User: The target is a ricin B lectin domain-containing protein from Rhizoctonia solani.

Target sequence: MSTPSSGPYRISQPNDNLLTMQDNLVGSPISILTPTGNPEEQDWHLQNEGGSITLKNLKHNLYAGVEENNEPGAPVVGVAAPFKWKLKAAEPSKFLLYVDGADEPLYLDYSLLKAFPPRTALSPQPGTPWTLQRVE

Starting minibinder: MSAWEEEFLRKLERARRIGAKYGLTVESDKPEEALDWLNDNLDKMSEKDIYKVYIAIMRLVELAKKIKAAQ

Predicted starting complex, target first:
């Protein structure tokens, strides 16, 4: 099972819905938006760590992560320290992104909050795999 | 009362206490109805309180699933 090489990526759900960091504040939710036209807020440096990856937003230099315990519903936010995600390949260039929770794997997914822009949270359900598309 | 039932009741009480802070009553012990309540009141709550309630609701969802699976 090949893991993605380190480098810049766009990370998407269907219909051009991109993982997005809109500000530089630690603890602010990471959202999902179609292309905004703002450079690099939807571009992520993926660092391959061998058995995991980190995802660092190219505009704001914060990582996608969780501030407290990995638990269902925990918001995925900008964090200052590297945060490790595990990958499970679903199809070519499509991966589930997950962390270990107390009893089960927890996946990066849309939250169930009906807020705009849509937010991300950890889910015990795998959801739709993310497309990791190398940029440049 | 089992440990998981005690945890369930504590999380439910926390969500009710947060709702009361905003003058709102959480009207149901069912996780689906609590999620609907939260989503109907997002504009009235601080970000921190939204997440505290959301995490409590998701813990209730998971505990309810474990109870149902054990039956």

All structures here are predicted, and every binding outcome is computed from them rather than measured.

What happens when the binder's leucine 35 goes to valine?

Expert: The design is predicted to bind more weakly than the start, which remains the parent, the best design so far and the base for each swap. Leu35, in the binder's second helix, rests against the target's Leu112. With valine, the binder's placement is uncertain, so the shorter side chain falling short of Leu112 is only a plausible explanation.

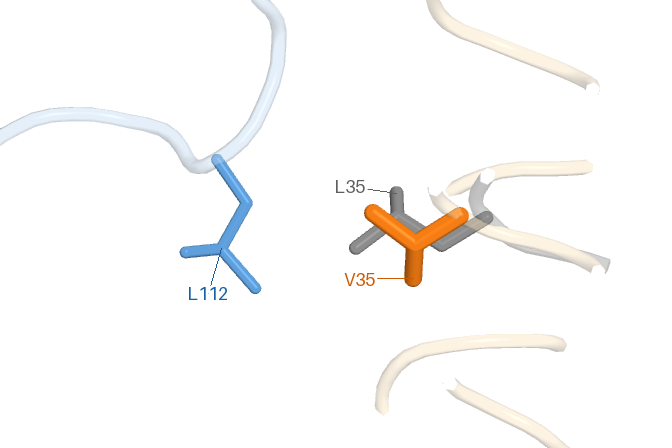
Leucine 35 to valine beside the target's Leu112, with the old side chain gray, the new one orange and the target blue. In every panel, a dashed line is a polar contact in that particular model; the text goes by what most predictions agree on, which may be fewer bonds.

User: What about alanine 3 to glutamate?

Expert: It scores level with the parent and is not kept. Position 3 lies in the first helix, where neither side chain makes a lasting contact with the target.

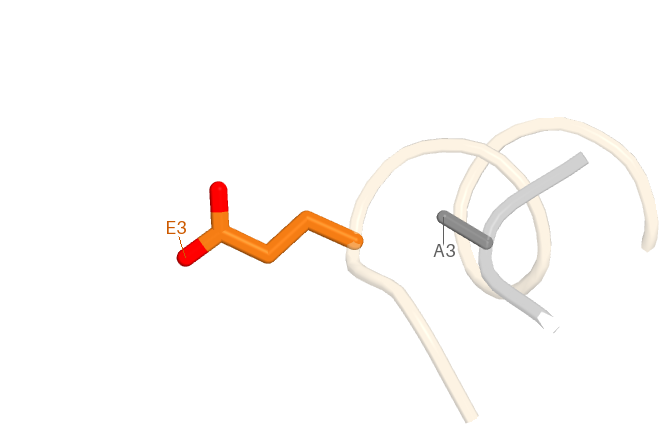
Alanine 3 to glutamate, with the old binder laid onto the new pose and no target residue near enough to draw.

User: How does asparagine 39 to phenylalanine fare?

Expert: This design scores below the parent, so asparagine stays. From the second helix, Asn39 hydrogen-bonds to the backbone of the target's Leu112 and Lys114 and lies against Leu113 and Lys114. The variant has no reliable docked arrangement. A phenyl ring cannot form those hydrogen bonds, which probably accounts for the loss.

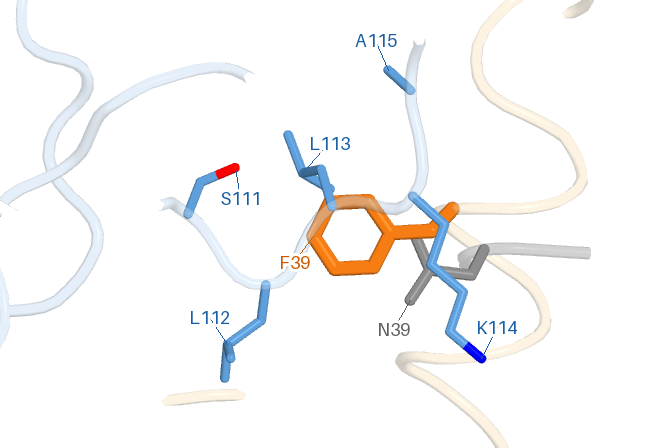
Asparagine 39 to phenylalanine, laid onto the parent's pose beside the target's Ser111 through Ala115.

User: And glutamate 47 to lysine?

Expert: Weaker binding is predicted, and the swap is dropped. Glu47, in the third helix, forms a salt bridge with the target's Arg119. Lysine would put one positive charge near another, so repulsion is a likely cause, though the variant's position on the target is too uncertain to show it.

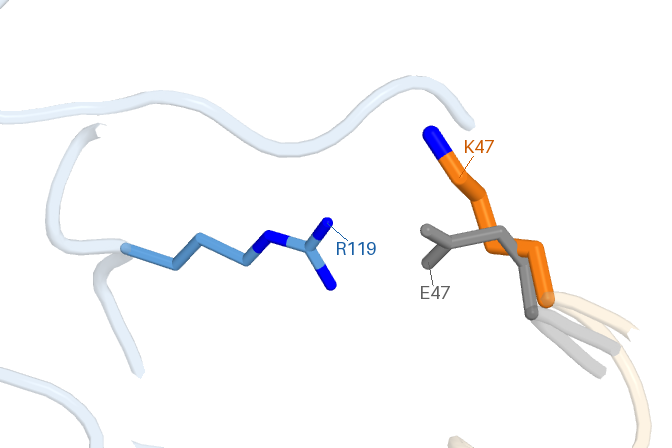
Glutamate 47 to lysine, with the target's Arg119.

User: What does glutamate 62 to valine do?

Expert: It is predicted to bind far more tightly and becomes the parent. Glu62, in the third helix, touches the target's Pro72 and Pro124, but its negative charge sits close to the target's Glu104. Valine keeps both proline contacts without that charge. The gain probably comes from relieving repulsion and giving the proline rings a nonpolar neighbor.

Elsewhere, the binder's Met58 gains contact with Pro124, its Arg59 forms a salt bridge with the target's Asp103, and its Leu42 loses touch with the target's Ala115.

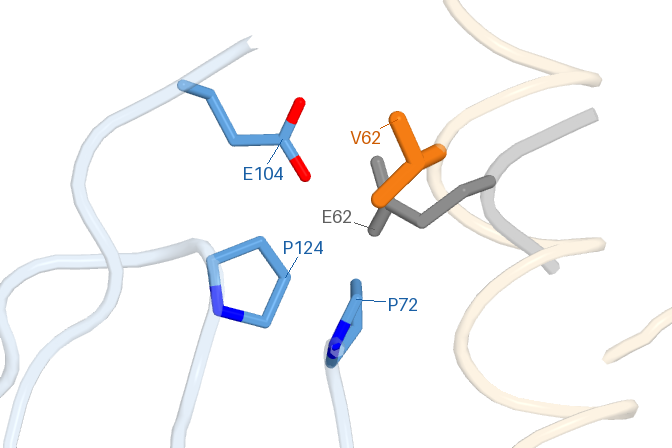
Glutamate 62 to valine among the target's Pro72, Glu104 and Pro124.

User: With Val62 in place, what about glutamate 47 to tyrosine?

Expert: That scores far below the parent and is set aside. Tyrosine leans on the target's Pro29, but the salt bridge to Arg119 is gone. The binder's Ile55 and Met58 also lose their respective contacts with the target's Gly73 and Pro124. The new ring contact appears to be a poor substitute for the charge pair.

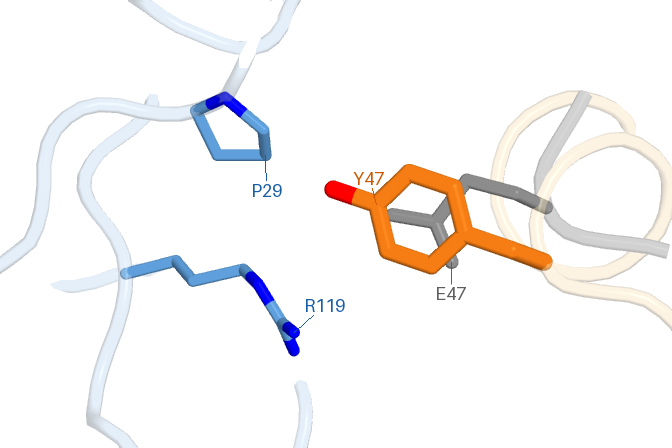
Glutamate 47 to tyrosine, with the target's Pro29 and Arg119.

User: How about leucine 42 to glycine?

Expert: The design is predicted to bind much more weakly, so leucine is retained. In the parent, this second-helix residue lies against the target's Lys114; with glycine, no dependable binding geometry emerges. Glycine removes the side chain and tends to loosen helices, and either effect could contribute.

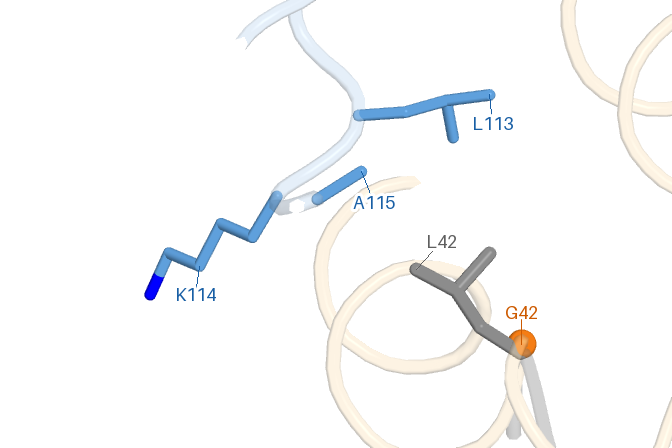
Leucine 42 to glycine near the target's Leu113, Lys114 and Ala115.

User: What comes of glutamate 47 to leucine?

Expert: It scores below the parent, and Glu47 stays. Leucine only grazes the target's Arg119 and cannot pair with its charge. Since lysine, tyrosine and leucine all lose ground here, the negative charge seems to be what matters.

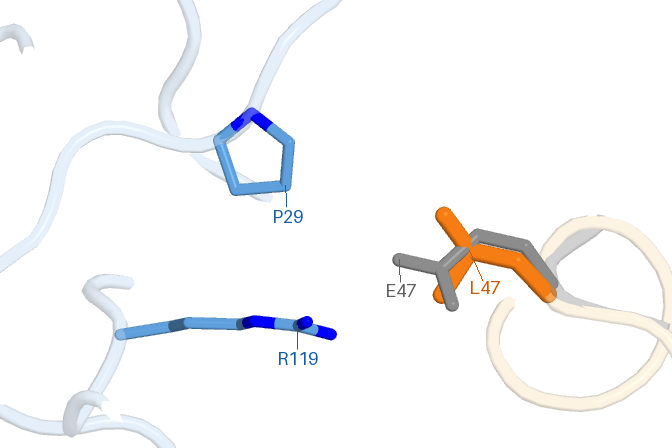
Glutamate 47 to leucine, with the target's Pro29 and Arg119.

User: And tyrosine 51 to methionine?

Expert: Predicted binding is far weaker, leaving the parent unchanged. Tyr51, in the third helix, contacts the target's Pro75 and Leu113 and hydrogen-bonds to its Arg119. Methionine keeps the nonpolar contacts but loses the hydrogen bond.

The binder's Leu42 regains the target's Ala115, while its Ile55 loses the target's Gly73, and its Met58 and Val62 both lose the target's Pro124. This suggests that the third helix sits less snugly, well beyond the swapped position.

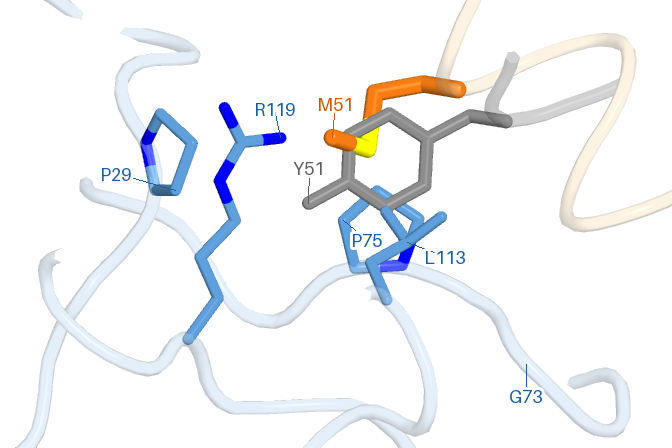
Tyrosine 51 to methionine near the target's Pro75, Leu113 and Arg119.

User: What happens with tyrosine 54 to tryptophan?

Expert: The design falls far below the parent and is discarded. Tyr54, in the third helix, nestles against the target's Gly73, Leu112 and Leu113 and hydrogen-bonds to the Leu112 backbone. Tryptophan keeps Gly73 and Leu113 and reaches the target's Ser111 and Ala121, but gives up both interactions with Leu112.

The binder's Ile55, Met58 and Lys66 also part from the target's Gly73, Pro124 and Asp103, respectively. The larger ring may be shifting the helix.

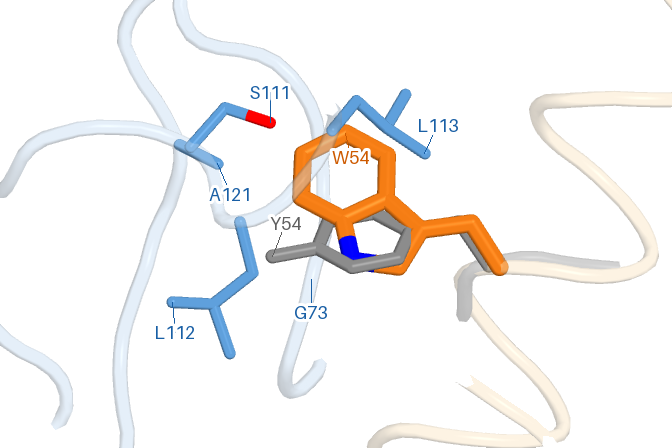
Tyrosine 54 to tryptophan among the target's Gly73, Ser111, Leu112, Leu113 and Ala121.

User: How does leucine 60 to methionine compare?

Expert: It scores above the parent and takes its place. Position 60 is in the third helix, but neither residue touches the target consistently, so the contacts do not explain the gain.

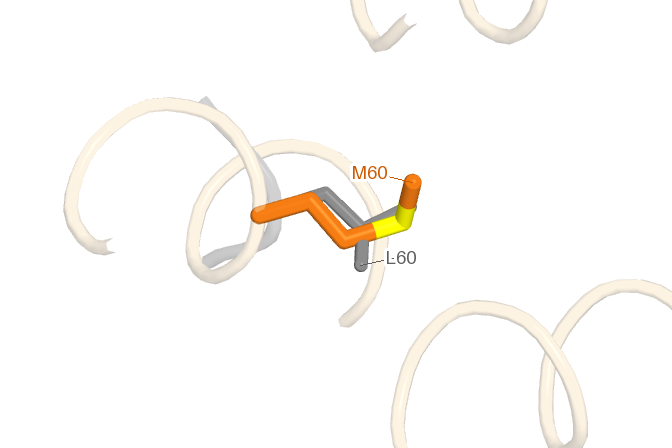
Leucine 60 to methionine, with no target residue close enough to draw.

User: With Val62 and Met60 carried forward, what about serine 28 to threonine?

Expert: Predicted binding is essentially unchanged, and serine stays. These similar hydroxyl-bearing residues sit in a binder loop, where neither has a steady partner on the target.

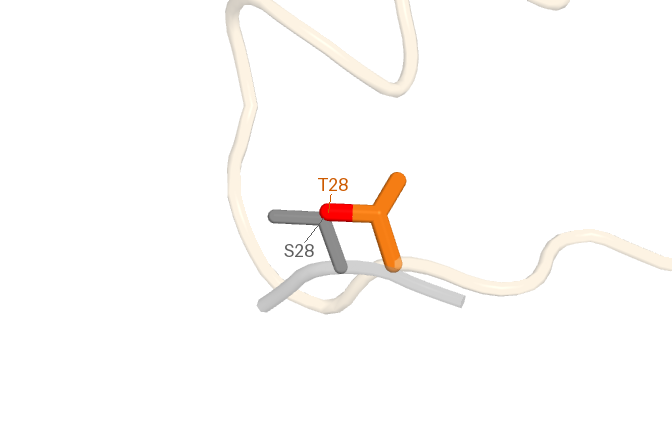
Serine 28 to threonine, with no target residue in drawing range.

User: And arginine 14 to lysine?

Expert: The design roughly ties with the parent and is not adopted. The swap preserves a positive charge in the first helix, with no persistent target contact before or after.

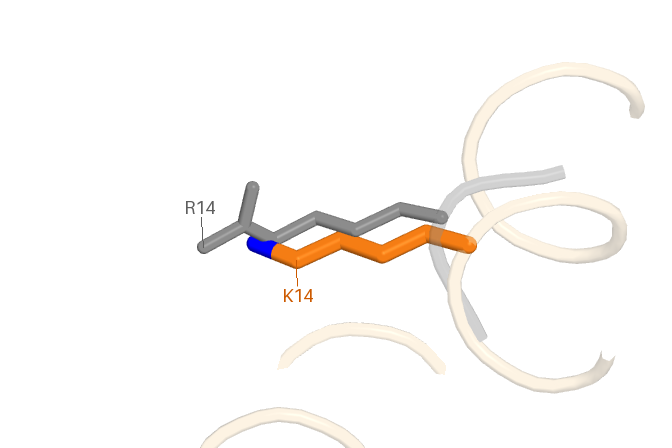
Arginine 14 to lysine, with no target residue near enough to show.

User: What does tyrosine 51 to asparagine do?

Expert: This design is predicted to bind more tightly and becomes the parent. Asn51 still touches the target's Pro75, but gives up tyrosine's contact with Leu113 and its hydrogen bond to Arg119.

Methionine also lacks that bond and fares far worse than tyrosine, so losing the bond cannot alone decide the outcome. Unlike methionine, asparagine leaves the other third-helix contacts intact, which may be why it is tolerated. The contacts do not reveal why it beats tyrosine.

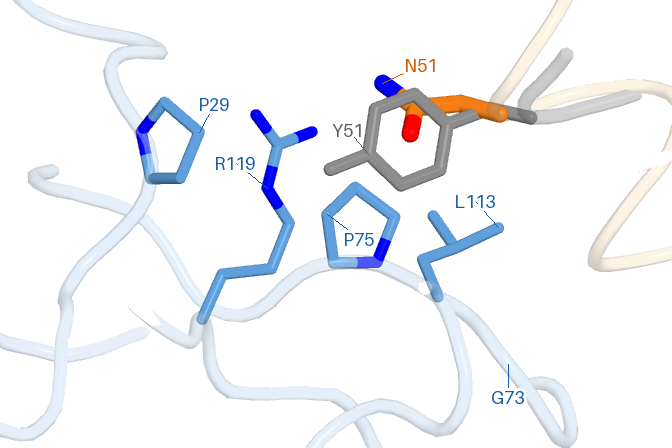
Tyrosine 51 to asparagine near the target's Pro75, Leu113 and Arg119.

User: On that parent, how does glycine 19 to alanine fare?

Expert: It scores about the same, so glycine remains. Alanine generally suits a helix better, but neither residue steadily engages the target from this first-helix position.

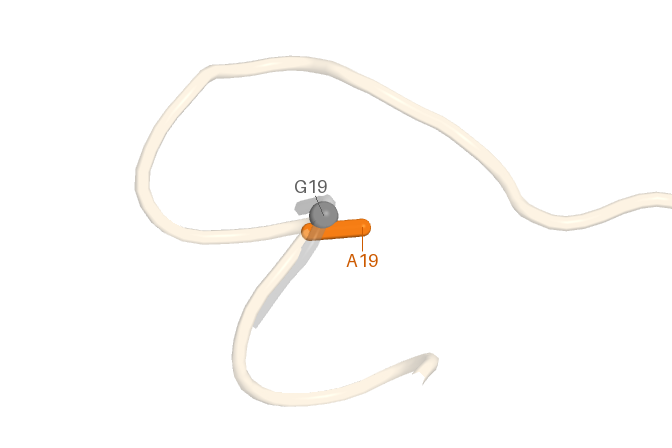
Glycine 19 to alanine, with no target residue close enough to appear.

User: What about tyrosine 54 to glutamate?

Expert: Much weaker binding is predicted, and Tyr54 stays. Glutamate still meets the target's Gly73 and Leu113 and adds a hydrogen bond to its Ser111, but loses both the packing and the backbone hydrogen bond with Leu112. The binder's Leu42 also separates from the target's Lys114. Tryptophan and glutamate both forfeit Leu112, suggesting that tyrosine's ring and hydroxyl together suit this spot.

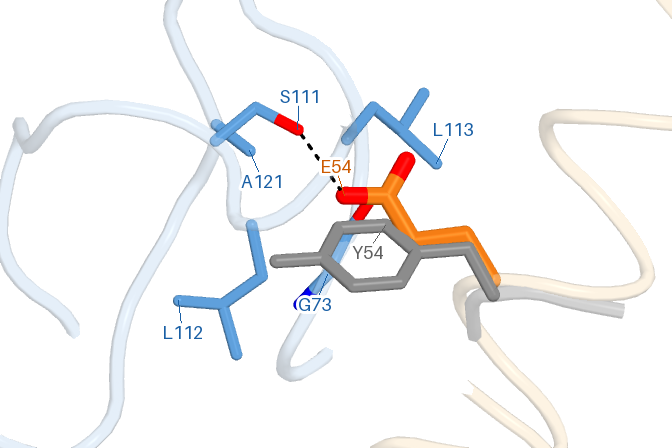
Tyrosine 54 to glutamate among the target's Gly73, Ser111, Leu112, Leu113 and Ala121.

User: Which design ranks highest overall?

Expert: The one combining glutamate 62 to valine, leucine 60 to methionine and tyrosine 51 to asparagine. It is predicted to bind far more tightly than the start, with a confidently modelled interface.

Its sequence: MSAWEEEFLRKLERARRIGAKYGLTVESDKPEEALDWLNDNLDKMSEKDINKVYIAIMRMVVLAKKIKAAQ

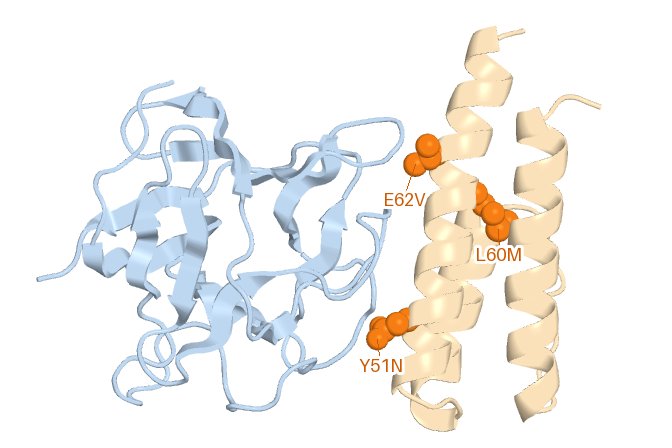
The whole final complex, with the target pale blue, the binder pale orange and the binder's changed side chains, Asn51, Met60 and Val62, as orange spheres.

User: What does this target want from a binder?

Expert: The predictions favor nonpolar packing against the target's loops, supported by backbone hydrogen bonds and matched charges. Along the target's Leu112 to Lys114, the binder's Leu35, Leu38, Leu42 and Ile50 supply hydrophobic side chains, while Asn39 and Tyr54 both pack and bond to the backbone. The binder's Ile55, Met58 and Val62 cover the target's Glu71 to Ala74 and Pro124, and its Asn51 meets Pro75.

For charge, they favor an acidic residue at binder position 47, facing the target's Arg119. The binder's basic Arg59 and Lys66 pair with the target's Asp103, although their value, like that of Leu38, Ile50, Ile55 and Met58, is inferred from contacts alone. Met60 is preferred without a clear interface role.

The predictions argue against shrinking the binder's Leu35 or Leu42, putting methionine at 51, giving up the backbone hydrogen bonds at 39 and 54 or the salt bridge at 47, and placing a negative charge at 62 beside the target's Glu104.